Designing a nanobody against a phage tail assembly protein

The surface this nanobody covers on its target, a phage tail assembly protein from Hyphomicrobiales, is largely helical. Hydrophobic side chains lie among asparagines and lysines, with a short glycine-rich loop and the C-terminal tail alongside.

Target sequence: MSEPVKVKLSTTYKLAGVETDEITIREPKVADLITVESVSNGGGNNAVLTLMIAQLSGATQPEIAQFSISDYKRCSKIVTPFLIEASADGDA

Starting nanobody: EVQLQASGGGLVQAGGSLRLSCAASRSLSSFFFHGWYRQAPGKQRELVASILSIGTTTYPDSVKGRFAISRDNAENTVYLQMNSLKPEDTAVYYCNTIDSRLRSFWGQGTQVTVSS

Folding the sequences together gives this model.
């Protein structure tokens, strides 16, 4: 069991109706992975990262897309281990 | 479906350098994650470098400052530059990539041997 990760952001953004300089990223559930896979089809590589950050934080994809590159990279580092763990052999 | 060809391994003296290559059969734009892993005899496979499609790189402390991952989208190739090599870097090195559907692909290993 993993505690949600709080990520300090470089500035204040409006996320899910709340002005904040912090985003909380929870551990994914199976439903989150299904959603990301089904929605990301044809959206390219950055869509997977953006969608996972949005899914696990409760923010929307457009809100995450407004992040500075450094804020986005910080969040991407948090979600990448979850995506690695969830990946499956592509040659099966 | 996706073929990854790892090369560039070999025998090198301690303190030396090697550059590993991982050539992909598809455009690198198909993948959000590229990683290099290594596995020494009797040890678990470990991630030693990763690069995301957005350019973010990650290294464990054991190689930080000595290893650098990069990619060349025009050549569909991911590189691992290994500098200041130590005998404990001796291992089989594997490249890995993950696509947007969370499918993982692996290359065959390439042996790196660092003599003392």
């Amino acid at each position: 069991m993993s505690e949600p990760v709080k990520v300090k952001l470089s500035t204040t953004y409006k996320l899910a109706g709340v002005e904040t300089d912090e985003i909380t990223i929870r551990e994914p559930k199976v439903a989150d992975l299904i959603t990301v896979e089904s929605v990301s089809n044809g959206g390219g590589n950055n869509a997977v990262l953006t969608l996972m950050i949005a899914q696990l934080s409760g923010a929307t994809q457009p809100e995450i897309a407004q992040f500075s590159i450094s804020d986005y990279k910080r969040c991407s580092k948090i979600v990448t281990p979850f995506l690695i763990e969830a990946s499956a052999d592509g040659d099966a | 479906e996706v073929q990854l060809q790892a090369s560039g391994g070999g025998l090198v003296q301690a303190g030396g350098s090697l550059r590993l290559s991982c050539a992909a059969s598809r455009s690198l734009s198909s993948f959000f994650f590229h990683g290099w892993y290594r596995q020494a005899p009797g040890k678990q496979r470990e991630l030693v470098a990763s690069i995301l499609s957005i350019g973010t790189t990650t290294y464990p402390d054991s190689v930080k400052g000595r290893f650098a991952i990069s990619r060349d989208n025009a050549e569909n190739t991911v590189y691992l530059q290994m500098n200041s090599l130590k005998p404990e870097d001796t291992a089989v090195y594997y490249c890995n990539t993950i696509d947007s559907r969370l499918r993982s692909f692996w290359g065959q290993g390439t042996q790196v041997t660092v003599s003392s």

All structures and binding outcomes here are computed predictions rather than measurements. Numbering is sequential along each chain, not by an antibody scheme.

Initially, the binder's CDR1 hydrogen-bonds to target Asn45 and covers target Leu49, Leu83 and Ile84. CDR2 follows the target helix from Tyr72 to Thr80, and CDR3 pairs with the tail's backbone. Each design makes swaps in the running best binder.

1. The binder bearing Thr56Glu + Ser100Met + Leu102Thr is predicted to stick far worse than the starting design. The swaps alter residues that touch target Lys77, Ser40 and Leu83, respectively. No reliable complex emerges, so the cause stays open.

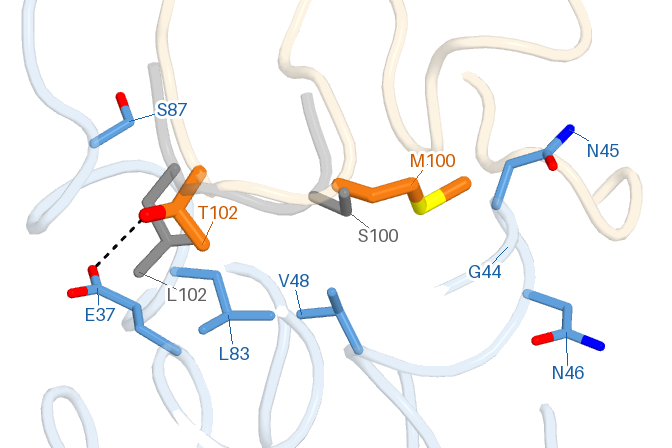
Ser100Met and Leu102Thr near target Gly44 and Leu83, with old side chains gray, new ones orange and target residues blue. In every panel, a dashed line is a polar contact in that particular model; some don't hold up in repeat predictions, and the text doesn't count them.

2. After Phe31Asn + Phe33Ile + Arg101Ser, predicted binding falls far below the running best. The variant cannot be placed with confidence. Removing the Phe33 ring from target Thr80 and Ile84 may cost hydrophobic contact, but that swap is not isolated.

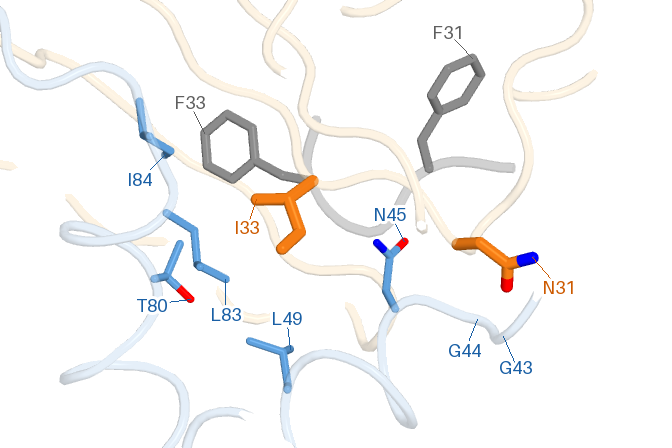
Phe33Ile and Phe31Asn near target Asn45, Thr80 and Ile84.

3. The Thr56Val + Ser104Tyr complex is modelled as less tight than the running best. Val56 adds contact with target Lys73. Tyr104 meets target Leu83, but the pose shifts and this position's backbone hydrogen bonds to target Ala88 and Gly90 disappear, suggesting that tail pairing matters.

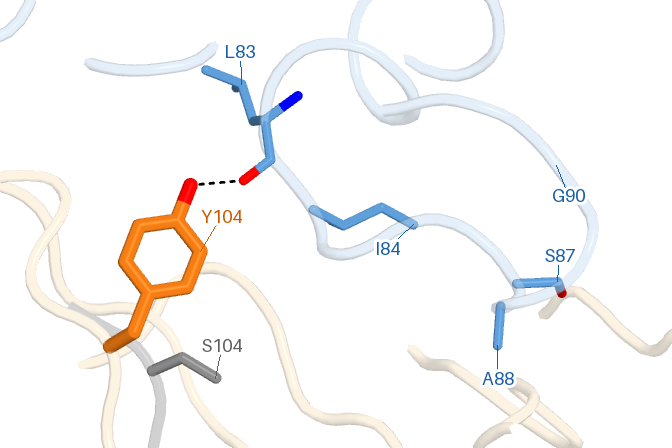
Ser104Tyr near target Leu83, Ala88 and Gly90.

4. The Phe32Leu + Ser100Ala variant, set against the running best, is a stronger predicted binder. Leu32 keeps the ring's contacts and adds target Val48, so a branched side chain may fit this patch better. Ala100 trades a hydrogen bond to target Ser40 for contact with target Gly44. Binder Thr56 gains a hydrogen bond to target Ser76, while binder Ser53 loses one to target Asn46. Both swaps carry forward.

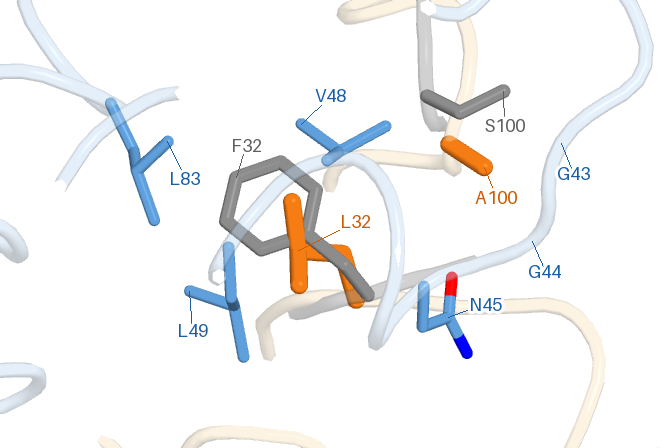
Phe32Leu and Ser100Ala near target Gly44, Val48 and Leu49.

5. Against the running best, Ala100Phe + Leu102Ser ranks far lower for predicted binding. No dependable pose results. A ring may be too bulky where alanine rests against target Gly44, though the serine could also contribute.

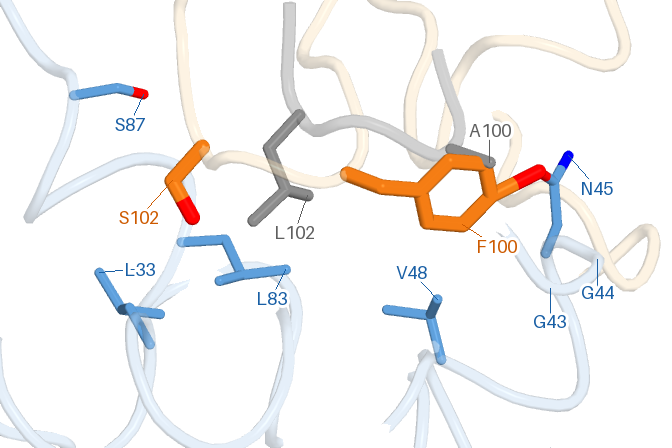
Ala100Phe and Leu102Ser near target Gly44 and Ser87.

6. The binder bearing Ile54Pro + Ile98Val is expected to stick far worse than the running best, and its placement is uncertain. Proline may distort the loop beside target Tyr72 and Lys73, while valine offers less surface to target Ile84.

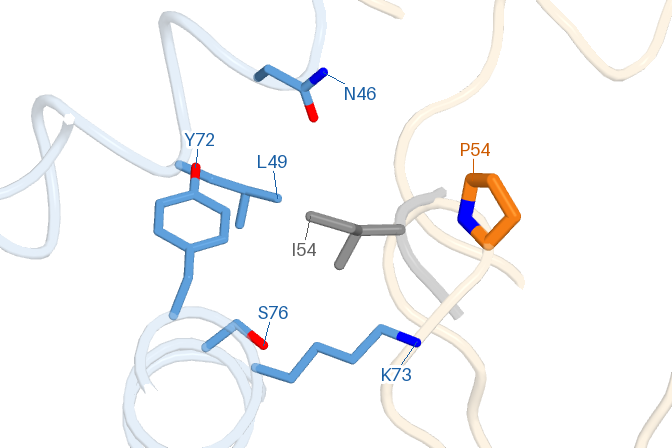
Ile54Pro, laid onto the earlier pose, near target Tyr72 and Lys73.

7. With Leu32Trp + Arg103Tyr, computed binding drops steeply from the running best. Trp32 additionally reaches target Thr80, but the binder shifts, Tyr103 leaves target Gly90, and CDR2 loses contacts with target Lys73 and Ser76. The large indole may be displacing the binder.

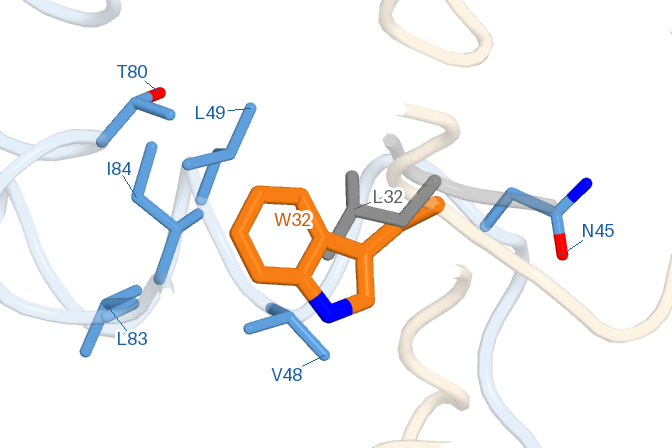
Leu32Trp among target Val48, Leu49, Thr80 and Leu83.

8. The Leu32Phe + Ile54Asp + Asp99Thr complex is predicted to be far looser than the running best, with no trustworthy geometry. Asp54 puts a charge where isoleucine lies against target Tyr72, plausibly a penalty because burying a carboxylate strips away its water.

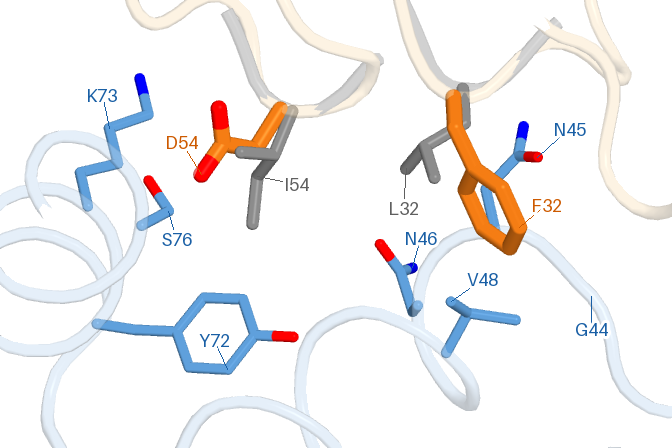
Leu32Phe and Ile54Asp, laid onto the earlier pose, near target Val48 and Tyr72.

9. The Gly55Asp + Asp99Thr + Phe105His variant is a stronger predicted binder than the running best. His105 keeps the contact with target Gly90 and hydrogen-bonds to target Asp91, which a phenyl ring cannot do. Binder Trp106 also gains a backbone hydrogen bond there. Positions 55 and 99 make no lasting contact, making histidine the likeliest, though unproven, contributor. All three swaps carry forward.

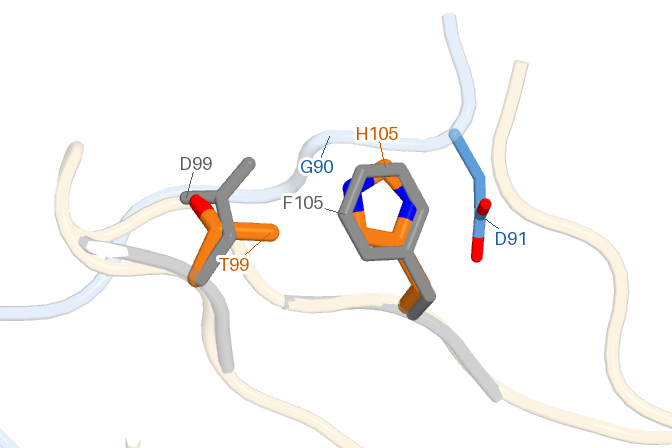
Phe105His and Asp99Thr, with target Gly90 and Asp91.

10. Compared with the running best, Ile54Tyr + Thr57Asp + His105Tyr ranks far lower in modelled binding. Tyr54 exchanges target Leu49 for Ile69, Tyr105 loses target Asp91, and position 57 still only grazes target Lys77. Binder Thr56 also loses its hydrogen bond to target Ser76.

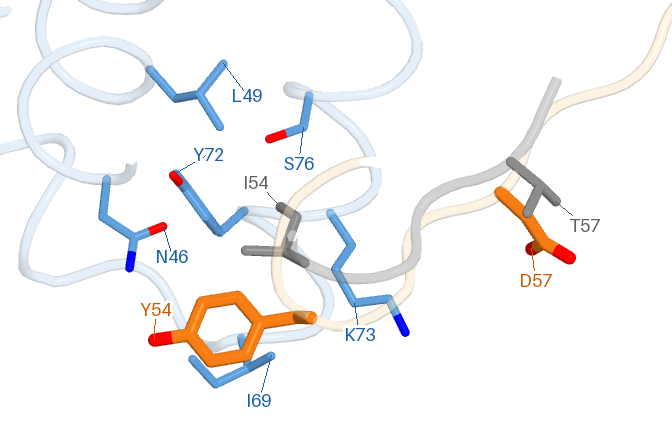
Ile54Tyr and Thr57Asp, with target Leu49, Ile69 and Tyr72.

11. The binder bearing Ser50Arg + Ser104Ile is predicted to hold far more weakly than the running best. Without a credible pose, explanations are tentative: arginine may crowd target Thr80, or isoleucine may disturb the tail pairing.

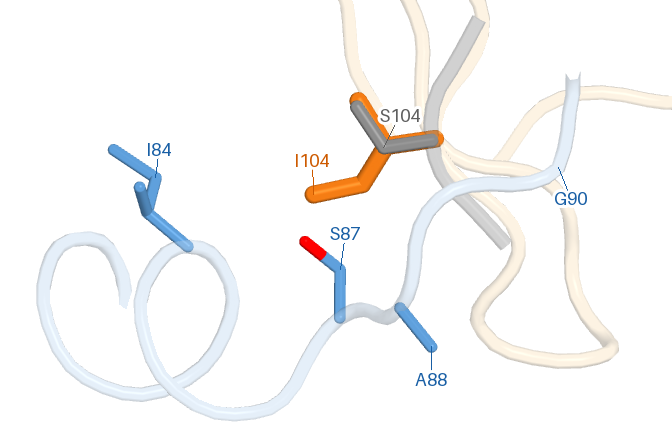
Ser104Ile, laid onto the earlier pose, near target Ala88 and Gly90.

12. After Ser29Thr + Phe33Tyr + Leu52Ile, modelled binding moves far below the running best. These conservative swaps keep their own contacts, and Ile52 adds target Thr80. The cost appears indirect: binder Leu32 loses target Val48, binder Ile54 loses target Leu49, and the hydrogen bond to target Ser76 breaks.

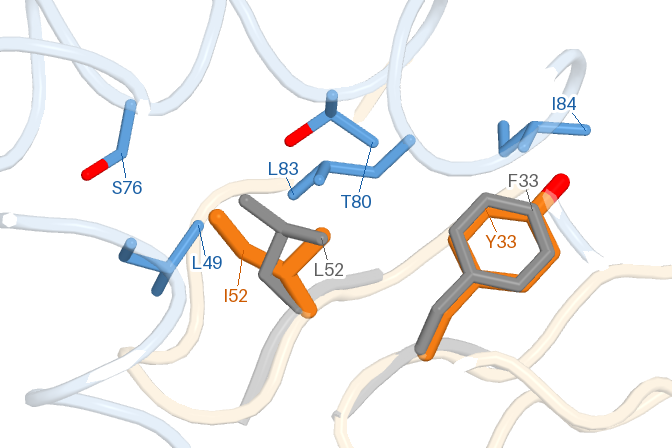
Leu52Ile and Phe33Tyr near target Ser76, Thr80 and Ile84.

13. The Leu32Phe + Ile54Asp + Ile98Leu complex is computed to be much less tight than the running best, and its arrangement is unresolved. As in design 8, aspartate replaces a hydrophobic contact with target Tyr72, but both designs also restore Phe32, so the effects cannot be separated.

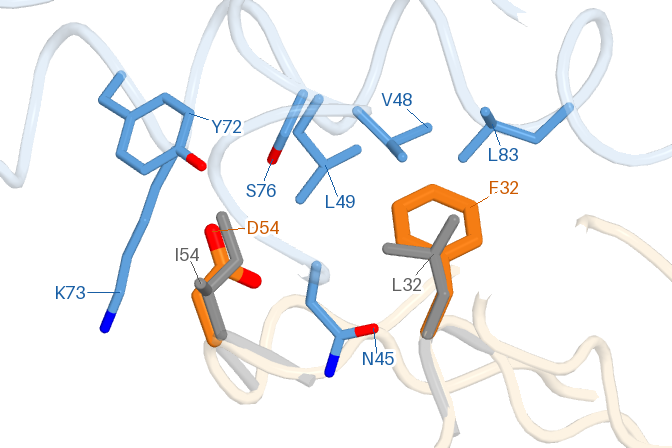
Leu32Phe and Ile54Asp, laid onto the earlier pose, near target Leu49 and Tyr72.

14. The Leu52Gln + Ile54Thr variant is a far weaker predicted binder than the running best and finds no convincing pose. Both swaps make CDR2 more polar where it meets target Leu49, Tyr72 and Ser76, suggesting that this patch prefers hydrocarbon.

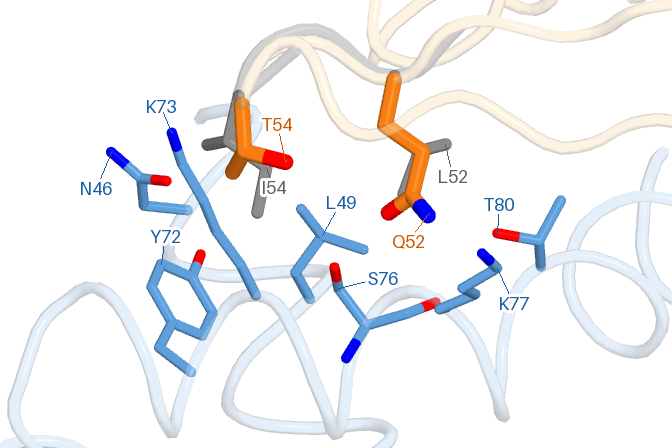
Ile54Thr and Leu52Gln near target Leu49, Tyr72 and Ser76.

15. Against the running best, Leu102His + Arg103Leu + His105Tyr ranks far lower for expected binding. All three original residues engage the target's tail, at Ala88, Gly90 or Asp91. That grip may be disrupted, although the new contacts cannot be established.

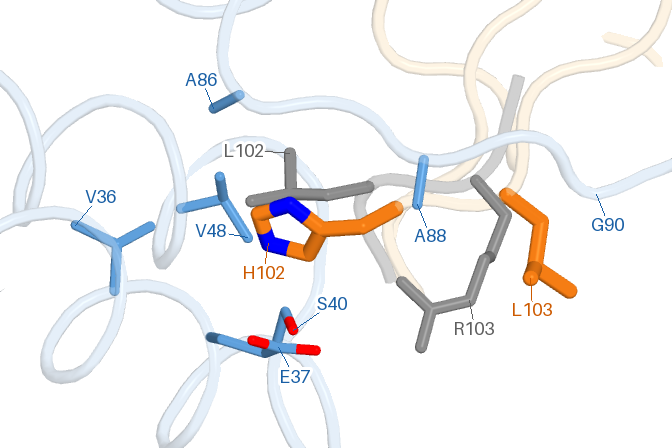
Leu102His and Arg103Leu near target Val36, Ala88 and Gly90.

16. The binder bearing Ser50Ile + Thr56Glu is predicted to stick far worse than the running best. Ile50 reaches target Ile84, and Glu56 forms a salt bridge with target Lys77. However, the hydrogen bond to target Ser76 goes, and binder Leu32 loses target Val48 and Leu83. A salt bridge may not repay lost hydrophobic packing.

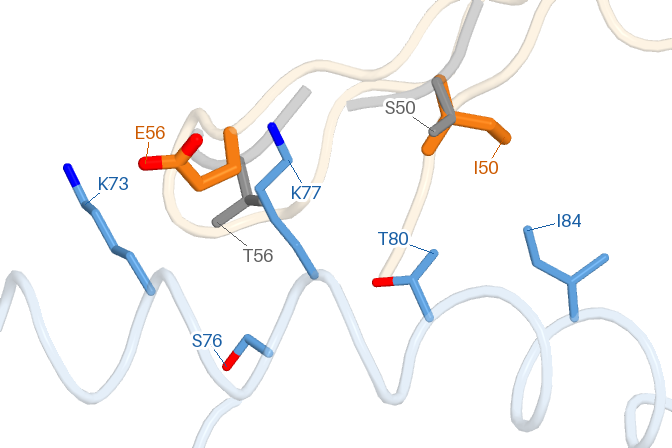
Thr56Glu and Ser50Ile near target Ser76, Lys77 and Ile84.

17. With Thr56Gln + Thr57Gln + His105Val, predicted binding falls sharply from the running best, leaving no well-defined complex. Valine's side chain cannot hydrogen-bond to target Asp91, and Gln56 may be too long to bond with target Ser76.

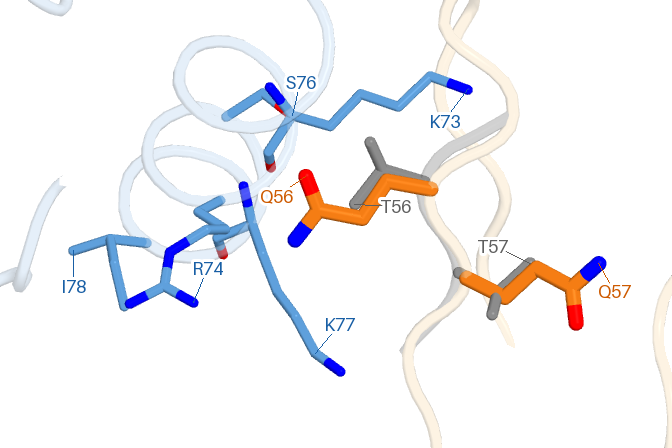
Thr56Gln and Thr57Gln near target Ser76 and Lys77.

18. The Ser30Glu + His34Phe + Thr57Ile complex is modelled as tighter than the running best. Like their predecessors, Glu30 and Ile57 only brush target Asn45 and Lys77, respectively, and Phe34 makes no stable contact. Binder Thr58 loses target Lys77. The contacts do not explain the gain. All three swaps are kept.

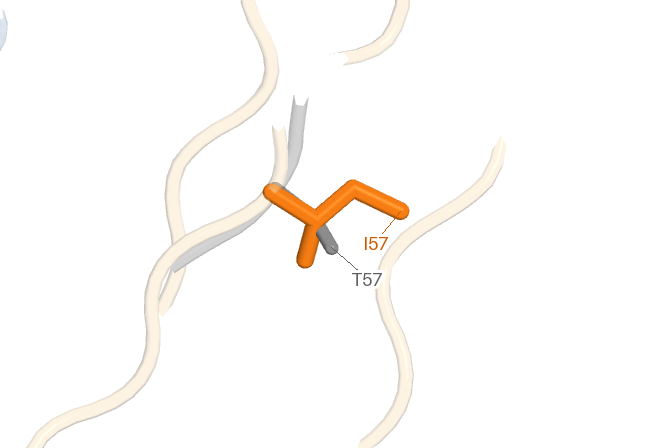
Thr57Ile, with no target residue close enough to draw.

Design 18 is the overall best, with predicted binding far above the start. It combines Ser30Glu + Phe32Leu + His34Phe + Gly55Asp + Thr57Ile + Asp99Thr + Ser100Ala + Phe105His.

Final sequence: EVQLQASGGGLVQAGGSLRLSCAASRSLSEFLFFGWYRQAPGKQRELVASILSIDTITYPDSVKGRFAISRDNAENTVYLQMNSLKPEDTAVYYCNTITARLRSHWGQGTQVTVSS

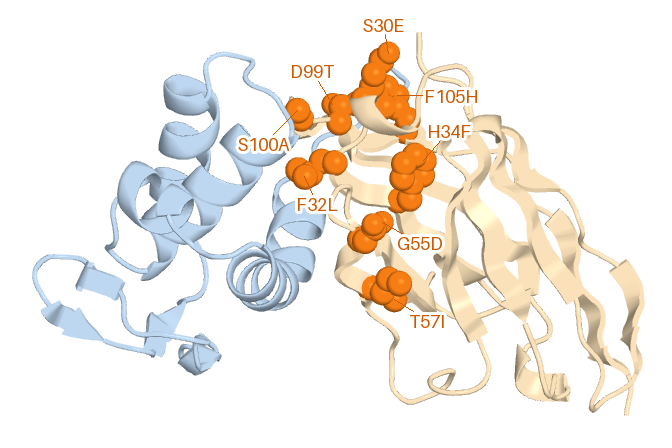
The final complex, with the target pale blue, the binder pale orange and side chains differing from the start as orange spheres.

What does this target want? Because swaps come in groups, preferences at single positions are inferences. On the helices, the predictions favor closely fitting hydrophobic side chains: binder Leu32 against target Val48, Leu49 and Leu83, binder Phe33 and Ile98 against target Ile84, and binder Leu52 and Ile54 along target Tyr72 to Ser76. A small residue at binder position 100 suits target Gly44.

They also favor specific hydrogen bonds: the CDR1 backbone to target Asn45, binder Thr56 to target Ser76, the backbone of binder positions 102 and 104 to the tail, and binder His105 to target Asp91.

The predictions disfavor designs with added bulk at binder positions 32, 50, 100 or 104, polar residues or proline at 54, or replacements for Thr56. Above all, they disfavor gaining a new contact at the expense of the existing packing and hydrogen bonds.